User: How does this nanobody sit on its target, a bacterial deazaflavin-dependent oxidoreductase of the nitroreductase family?

Target: MQERTVPQEPPYLYLTTTGRRSGRPHQIEIWFTTHEGRCFVISERAESADWVRNLRREPRVTISVGSRDAAPIAARARVLAAGRERALWDAVRARSVEKYGWGDGLVVEIEPSAER

Starting nanobody: QVQLVESGGGLVQAGGTLKLSCAASGSIASIGELAWYRQAPGKQRELVASIFINGNTYYADSVKGRFTISKDNAENTLYLRMNSLKPEDTAVYYCKANPSPGVSEDAYWGQGTQVTVSS

A model of the two together, with the target as the first chain:
């Protein structure tokens, strides 16, 4: 009897933001973690990253988990406030260190949209 | 900036073994992640395996148990050992180095090496 295999969480999320100047979709391949059923990404360049600037202007984003061909999921992004959300901030960064060996950056929560 | 050159591809019979190498022009010790991708004709490039700075690895389901990613920091070389090869493994294999953690926008790519698996 074969042991049941638990799927390994894939390393990449494909995040589509709206270009803040062009208005066009920009998809990037990005590390992600999950914590308490929510998806998180981290920016090394913090606020200076184009994808962060894009999602600050237009927080509605699309994500595909694990593959560019995965069914796209509409979502909303928000930048965490390190001071007011310290526990969540620290937990997400620690999870990223466990997964990838790095977590030192600006934390962004990506929450799939409940409404269509 | 890092230049990447893949080698070790070729024609092999099903069930065979190949070892791919990706030589980097600079240090890979502090690179956030290294990975192998592949692209078969008419298909999009797909992830095969990743290795991160902490040594953790990820494998696509289609290659788990058959392929092993590894790196040698002293030689600045990424490897992919491919066992039990199948015709569906036929593709151009690309090495990726992402020097920045978190996002692949600044990743470097090799030119690719062809692997052909015949039945």
């Amino acid at each position: 009897m074969q042991e049941r295999t638990v799927p390994q969480e894939p390393p990449y999320l494909y995040l589509t933001t709206t270009g803040r100047r062009s208005g066009r979709p920009h998809q990037i391949e990005i590390w992600f973690t999950t914590h308490e059923g929510r998806c998180f990404v981290i920016s090394e360049r913090a606020e200076s990253a184009d994808w962060v600037r894009n999602l600050r202007r237009e927080p509605r984003v699309t994500i595909s988990v694990g593959s560019r061909d995965a069914a796209p999921i509409a979502a909303r992004a928000r930048v965490l406030a390190a001071g007011r959300e310290r526990a969540l901030w620290d937990a997400v960064r620690a999870r990223s260190v466990e997964k990838y060996g790095w977590g030192d950056g600006l934390v962004v929560e990506i929450e799939p949209s409940a409404e269509r | 900036q890092v230049q990447l050159v893949e080698s070790g591809g070729g024609l092999v019979q099903a069930g065979g073994t190949l070892k791919l190498s990706c030589a980097a022009s600079g240090s890979i010790a502090s690179i956030g992640e290294l990975a192998w991708y592949r692209q078969a004709p008419g298909k999009q490039r797909e992830l095969v395996a990743s290795i991160f700075i902490n040594g953790n690895t990820y494998y696509a389901d289609s290659v788990k148990g058959r392929f092993t990613i590894s790196k040698d920091n002293a030689e600045n070389t990424l490897y992919l050992r491919m066992n039990s090869l199948k015709p569906e493994d036929t593709a151009v294999y690309y090495c990726k180095a992402n020097p920045s953690p978190g996002v692949s926008e600044d990743a470097y790519w090799g030119q690719g090496t062809q692997v052909t698996v015949s039945s």

Advisor: Every structure and binding effect here is a model's prediction, untested by experiment. Numbering runs sequentially along each chain, without an antibody scheme.

The binder's CDR3 lies along a target strand, with G102 and S104 forming backbone-to-backbone hydrogen bonds to target W31 and E29, respectively. Binder K96 makes a salt bridge with E29, while binder E33 and S50 hydrogen-bond to target Y12. CDR2 covers the target's Q8 to P11 and E98 to G101 stretches. This design is the first parent sequence.

User: What about Y to S at position 59? This CDR2 tyrosine only grazes target Q8.

Advisor: The modelled interface holds level, so the parent sequence stays. Serine makes no lasting contact, and binder K64 gains a hydrogen bond to Q8. The position looks peripheral.

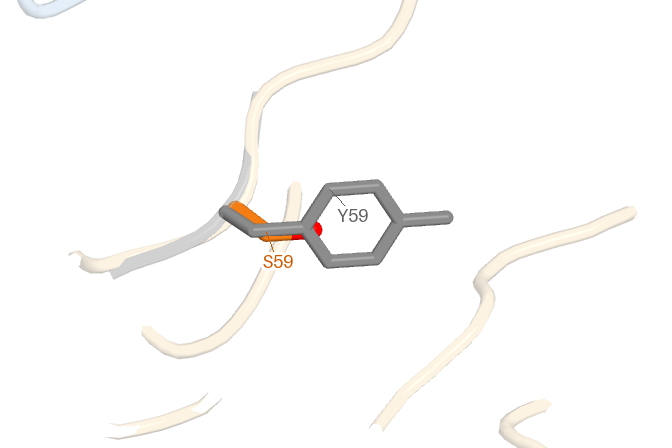
Y to S at position 59, old side chain gray and new orange; target residues, blue elsewhere, are too distant to appear. These views use one predicted model apiece and draw its polar contacts as dashes; the text counts only contacts that most of the models share.

User: And F to V at position 52, where CDR2 rests against target P11, W31 and Y100?

Advisor: The variant scores about the same. Valine retains only Y100, and binder Y37 gains a hydrogen bond to target Y12. The ring seems dispensable.

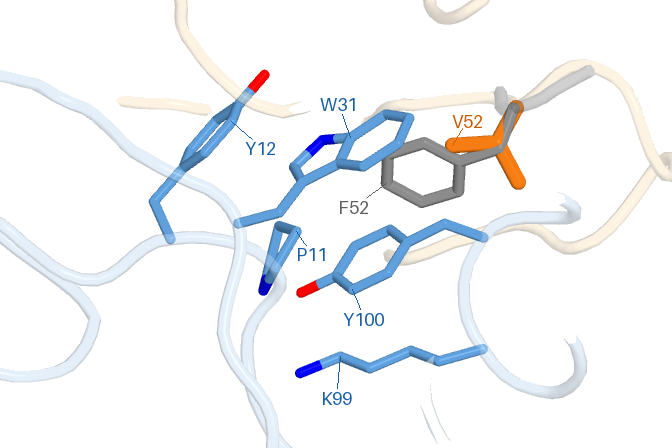
F to V at position 52, with target P11, W31 and Y100.

User: In CDR3, E105 leans on target I28. What does E to I at position 105 do?

Advisor: Little changes. Isoleucine also meets I28, apparently gaining nothing from being hydrophobic.

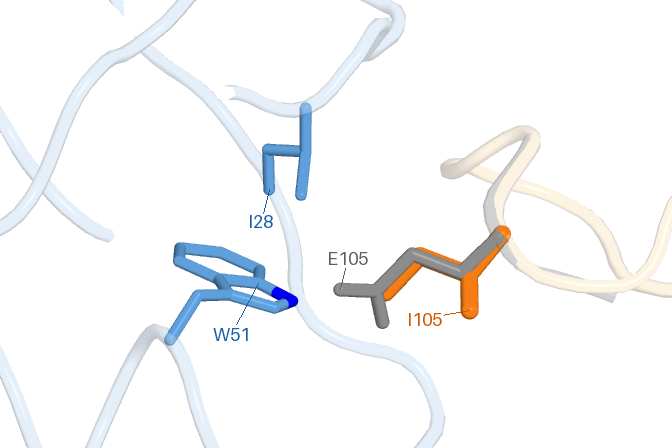
E to I at position 105, with target I28 and W51.

User: Take S to Q at position 50 with N to P at position 54. In CDR2, serine bonds to target Y12, and asparagine to the target E98 backbone.

Advisor: The modelled interface deteriorates sharply. Glutamine still bonds to Y12, but proline cannot donate the E98 hydrogen bond, and binder I53 leaves target G101. Proline may distort the loop, though neither substitution is isolated.

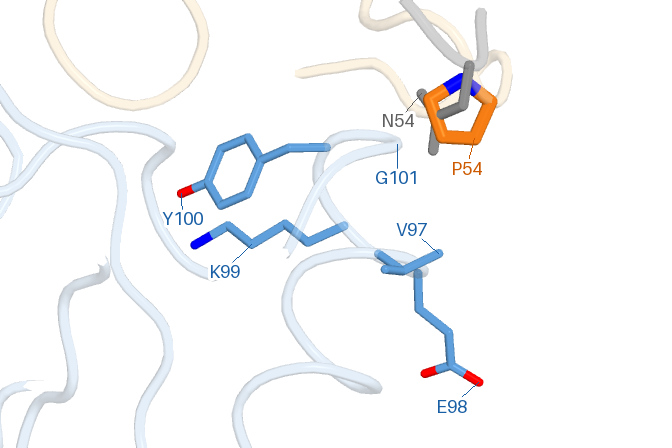
N to P at position 54, with target V97 through G101.

User: What of V to L at position 103, where CDR3 touches target I30 and W51?

Advisor: This variant is superior by the score and becomes the parent sequence. Leucine contacts target I28 and I30, so its longer reach probably suits this hydrophobic patch.

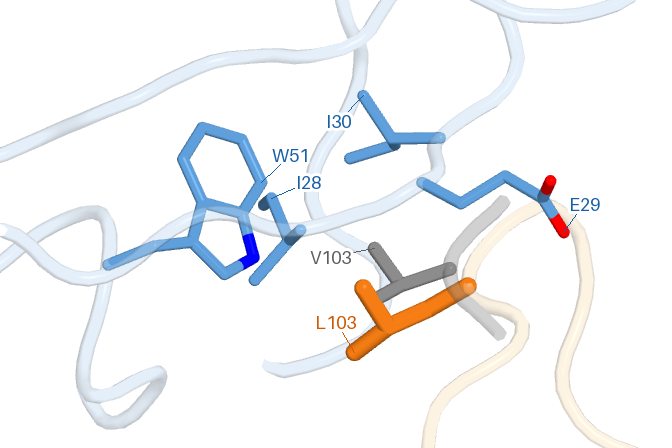
V to L at position 103, with target I28, I30 and W51.

User: Consider G to T at position 32 with S to L at position 104. The CDR1 glycine skims target W31 and Y100; serine bonds to target E29 through both backbone and side chain.

Advisor: The modelled interface improves, and both substitutions carry forward. Threonine rests on W31, while leucine keeps the backbone bond and covers target Y12, E29, I30 and W31. Added packing may outweigh lost hydrogen bonds, including those from binder Y37, but the credit belongs to the pair.

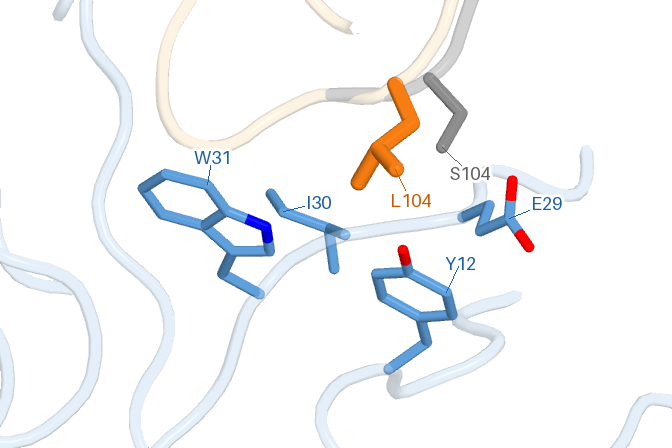
S to L at position 104, with target Y12 and E29 through W31.

User: How about G to T at position 102 with L to K at position 103? Glycine bonds to the target W31 backbone, and leucine touches target I28.

Advisor: The result is inferior by the score. Threonine bonds to target E44 instead, lysine finds no stable partner, and binder L104 loses its backbone bond to target E29. The strand pairing appears to come undone.

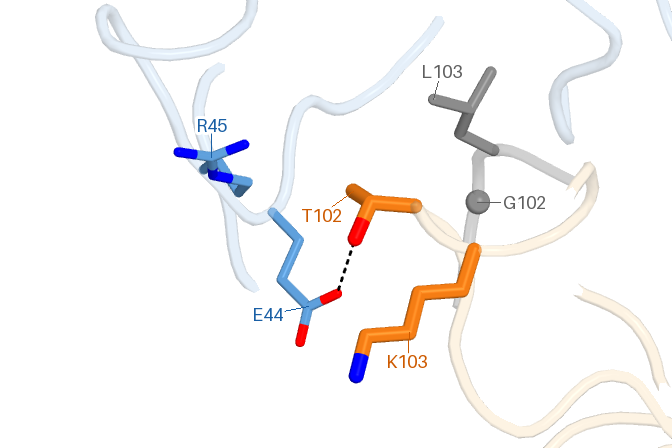
G to T at position 102 and L to K at position 103, with target E44 and R45, the old binder overlaid on the new pose.

User: And N to E at position 98 with G to W at position 102? The CDR3 asparagine brushes target Y12; glycine pairs with target W31.

Advisor: The modelled interface deteriorates greatly. No reliable pose emerges, so new contacts cannot be read. Crowding by tryptophan is plausible, but the added charge could also matter.

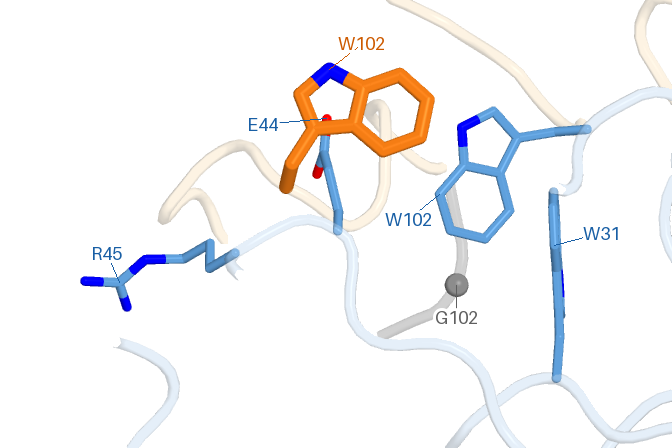
G to W at binder position 102, overlaid on the earlier pose, with the target's W31, E44, R45 and W102.

User: In CDR2, Y58 lies along target Q8 through P11. What follows from Y to A at position 58?

Advisor: By the score, it is inferior. Alanine reaches only P11, suggesting that the broad ring matters for covering this proline-rich loop.

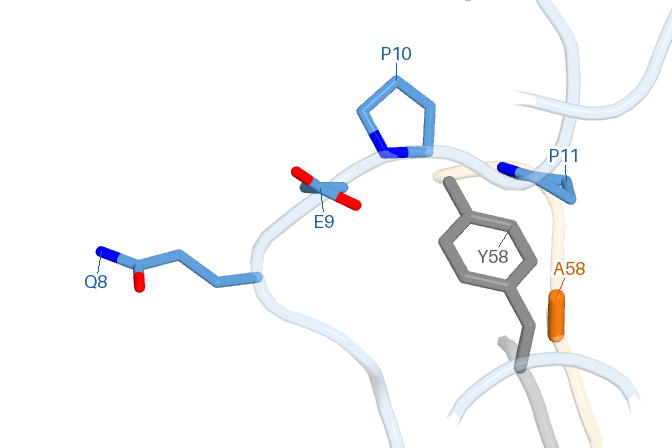
Y to A at position 58, with target Q8 through P11.

User: What about N to T at position 56 with L to V at position 104? The CDR2 asparagine bonds to the target E98 backbone; leucine spans target Y12 and E29 through W31.

Advisor: It roughly ties with the parent sequence. Threonine loses the E98 bond, while valine keeps Y12, E29 and the backbone pairing. The lost contacts seem nonessential.

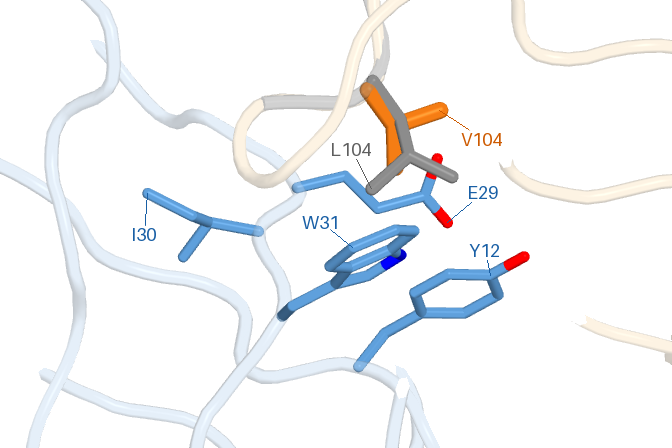
L to V at position 104, with target Y12 and E29 through W31.

User: And S to N at position 100, where CDR3 just reaches target E44?

Advisor: There is no appreciable change. Asparagine is similarly marginal to E44.

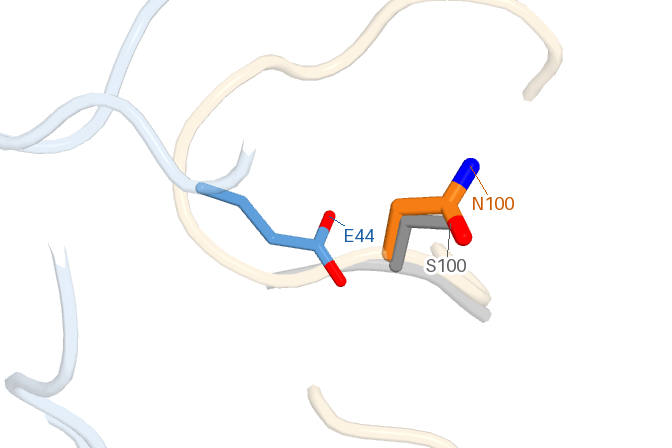
S to N at position 100, with target E44.

User: Suppose S to T at position 100 comes with P to D at position 101. Serine skirts target E44, and proline nestles against target W31, E44 and W102.

Advisor: Here the modelled interface deteriorates. Threonine remains peripheral, while aspartate loses W31 and sits near the negative E44. Repulsion and lost packing are likely causes, though the substitutions are not separated.

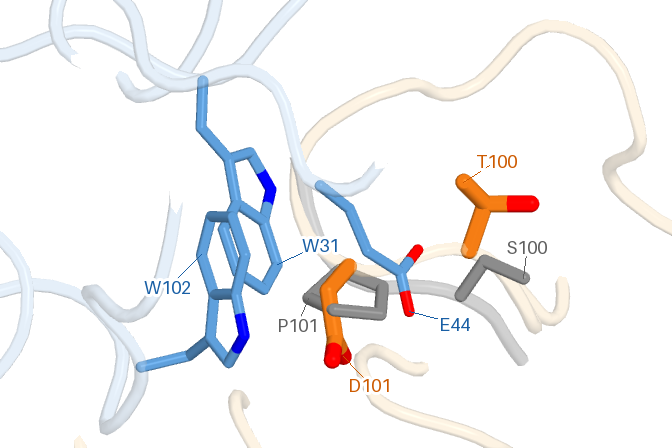
S to T at position 100 and P to D at position 101, with target W31, E44 and W102.

User: What does L to Q at position 104 do, given leucine's spread over target Y12 and E29 through W31?

Advisor: The score is essentially unmoved. Glutamine keeps the E29 backbone bond and hydrogen-bonds to Y12, perhaps offsetting reduced packing.

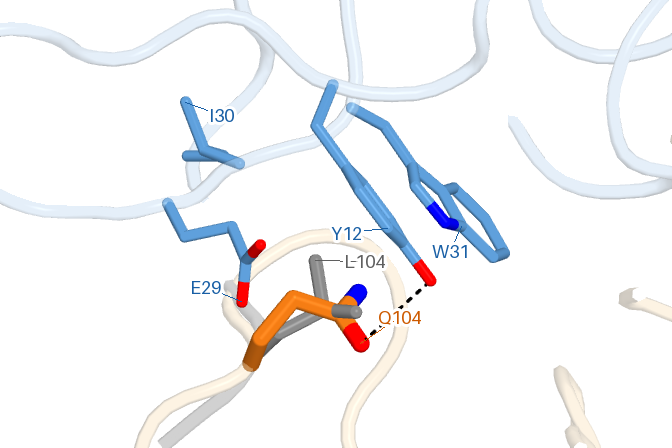
L to Q at position 104, with target Y12 and E29 through W31.

User: And F to P at position 52 with L to T at position 104? Phenylalanine touches target W31 and Y100; leucine covers that same patch around target E29.

Advisor: The variant is comparable to the parent sequence. Proline meets both aromatics, and threonine bonds to E29 through backbone and side chain. Both positions appear tolerant.

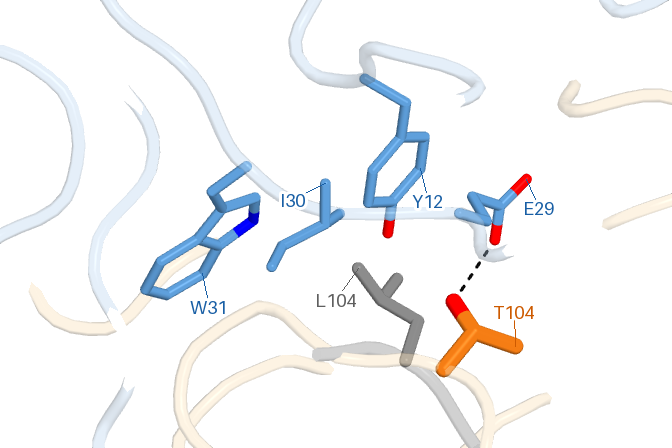
L to T at position 104, with target Y12 and E29 through W31.

User: Consider G to A at position 102 with L to G at position 104, the residues paired with target W31 and E29.

Advisor: This combination is inferior by the score. Both backbone bonds survive, but leucine's packing disappears, and binder T32 and P101 lose contact with W31. Glycine at 104 may leave the loop too loosely supported.

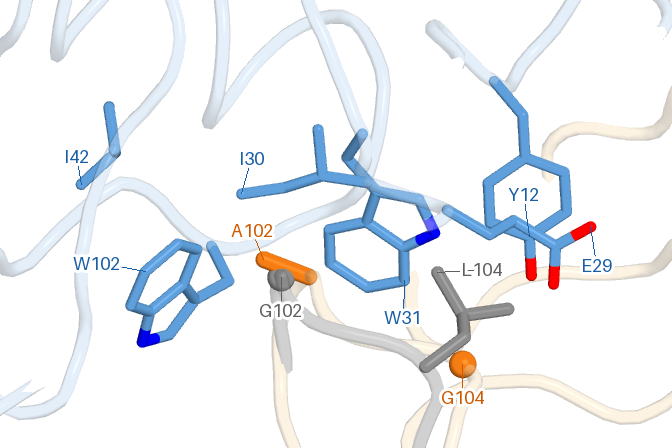
G to A at position 102 and L to G at position 104, with target Y12, E29, W31 and W102.

User: In CDR1, T32 rests on target W31. What about T to P at position 32?

Advisor: The modelled interface improves, making this the parent sequence. Proline keeps the W31 contact, and binder L103 gains target W51. A stiffer CDR1 may help, though the contacts alone do not establish why.

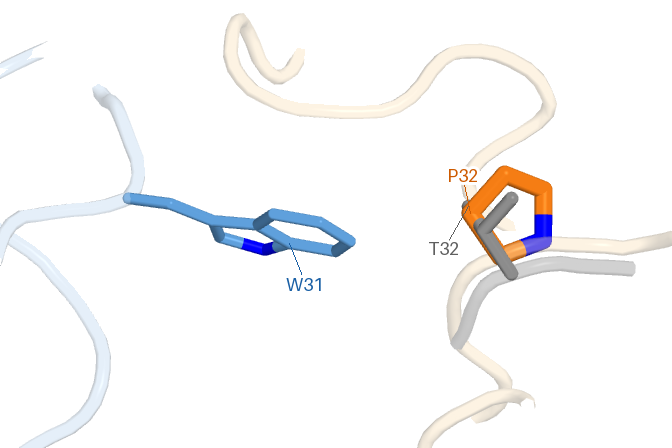
T to P at position 32, with target W31.

User: What comes of G to I at position 102, replacing the backbone partner of target W31?

Advisor: It is far inferior by the score. Isoleucine merely grazes target W51, the backbone bonds to target W31 and E29 vanish, and binder S50 loses its bond to target Y12. A branched side chain probably cannot fit while the strands pair.

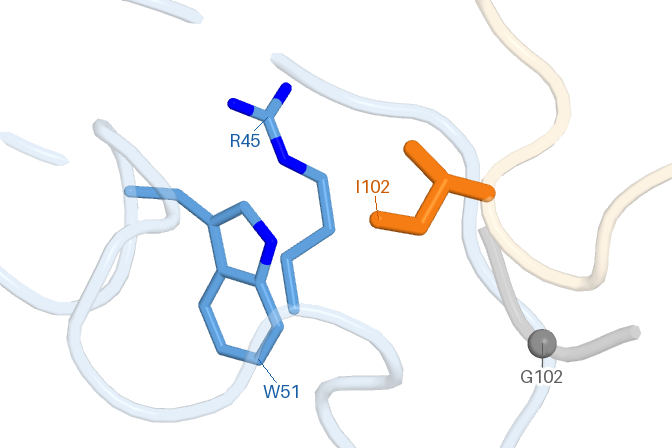
G to I at position 102, with target R45 and W51, the old binder overlaid on the new pose.

User: And G to A at position 102 alone, at that same W31 contact?

Advisor: The modelled interface is about as good, and the parent sequence stands. Alanine preserves the bond and touches target W102, so a methyl seems to fit. That points toward glycine at 104 as the liability in the earlier pair, although the parent sequence differed.

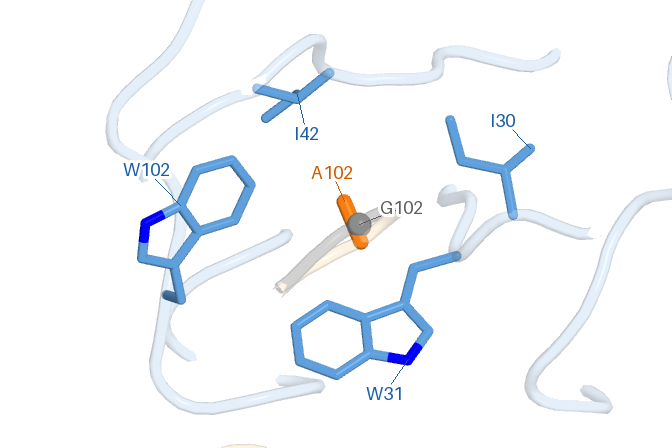
G to A at position 102, with target I30, W31, I42 and W102.

User: Which design is best overall?

Advisor: The one carrying P32, L103 and L104, far superior to the start by the score and with a confidently predicted interface: QVQLVESGGGLVQAGGTLKLSCAASGSIASIPELAWYRQAPGKQRELVASIFINGNTYYADSVKGRFTISKDNAENTLYLRMNSLKPEDTAVYYCKANPSPGLLEDAYWGQGTQVTVSS

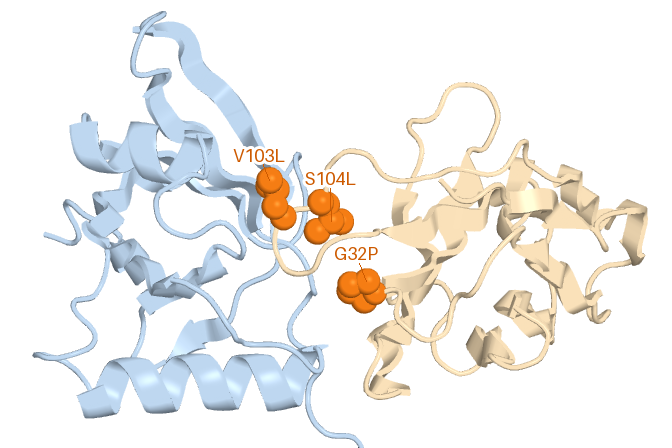
The final complex, target pale blue and binder pale orange, with side chains that differ from the start as orange spheres.

User: What does this target want from a binder?

Advisor: The predictions favor a CDR3 whose backbone pairs with target E29 and W31. On the binder, that means proline at 101, glycine or alanine at 102, and leucine at 103 for the patch around target I28 and W51. Binder position 104 accepts leucine, valine, glutamine or threonine.

They also favor proline at 32 against target W31 and a broad ring at 58 over the target's proline-rich loop. The best design retains hydrogen bonds from binder E33, S50 and N54 and the K96 salt bridge, though none is tested alone. Binder positions 52, 56, 59, 100 and 105 look more forgiving.

The predictions argue against branching or bulk at binder position 102 and against trimming 58 to alanine. Paired substitutions also cast doubt on a negative charge near target E44, and on binder lysine at 103, glycine at 104 and proline at 54.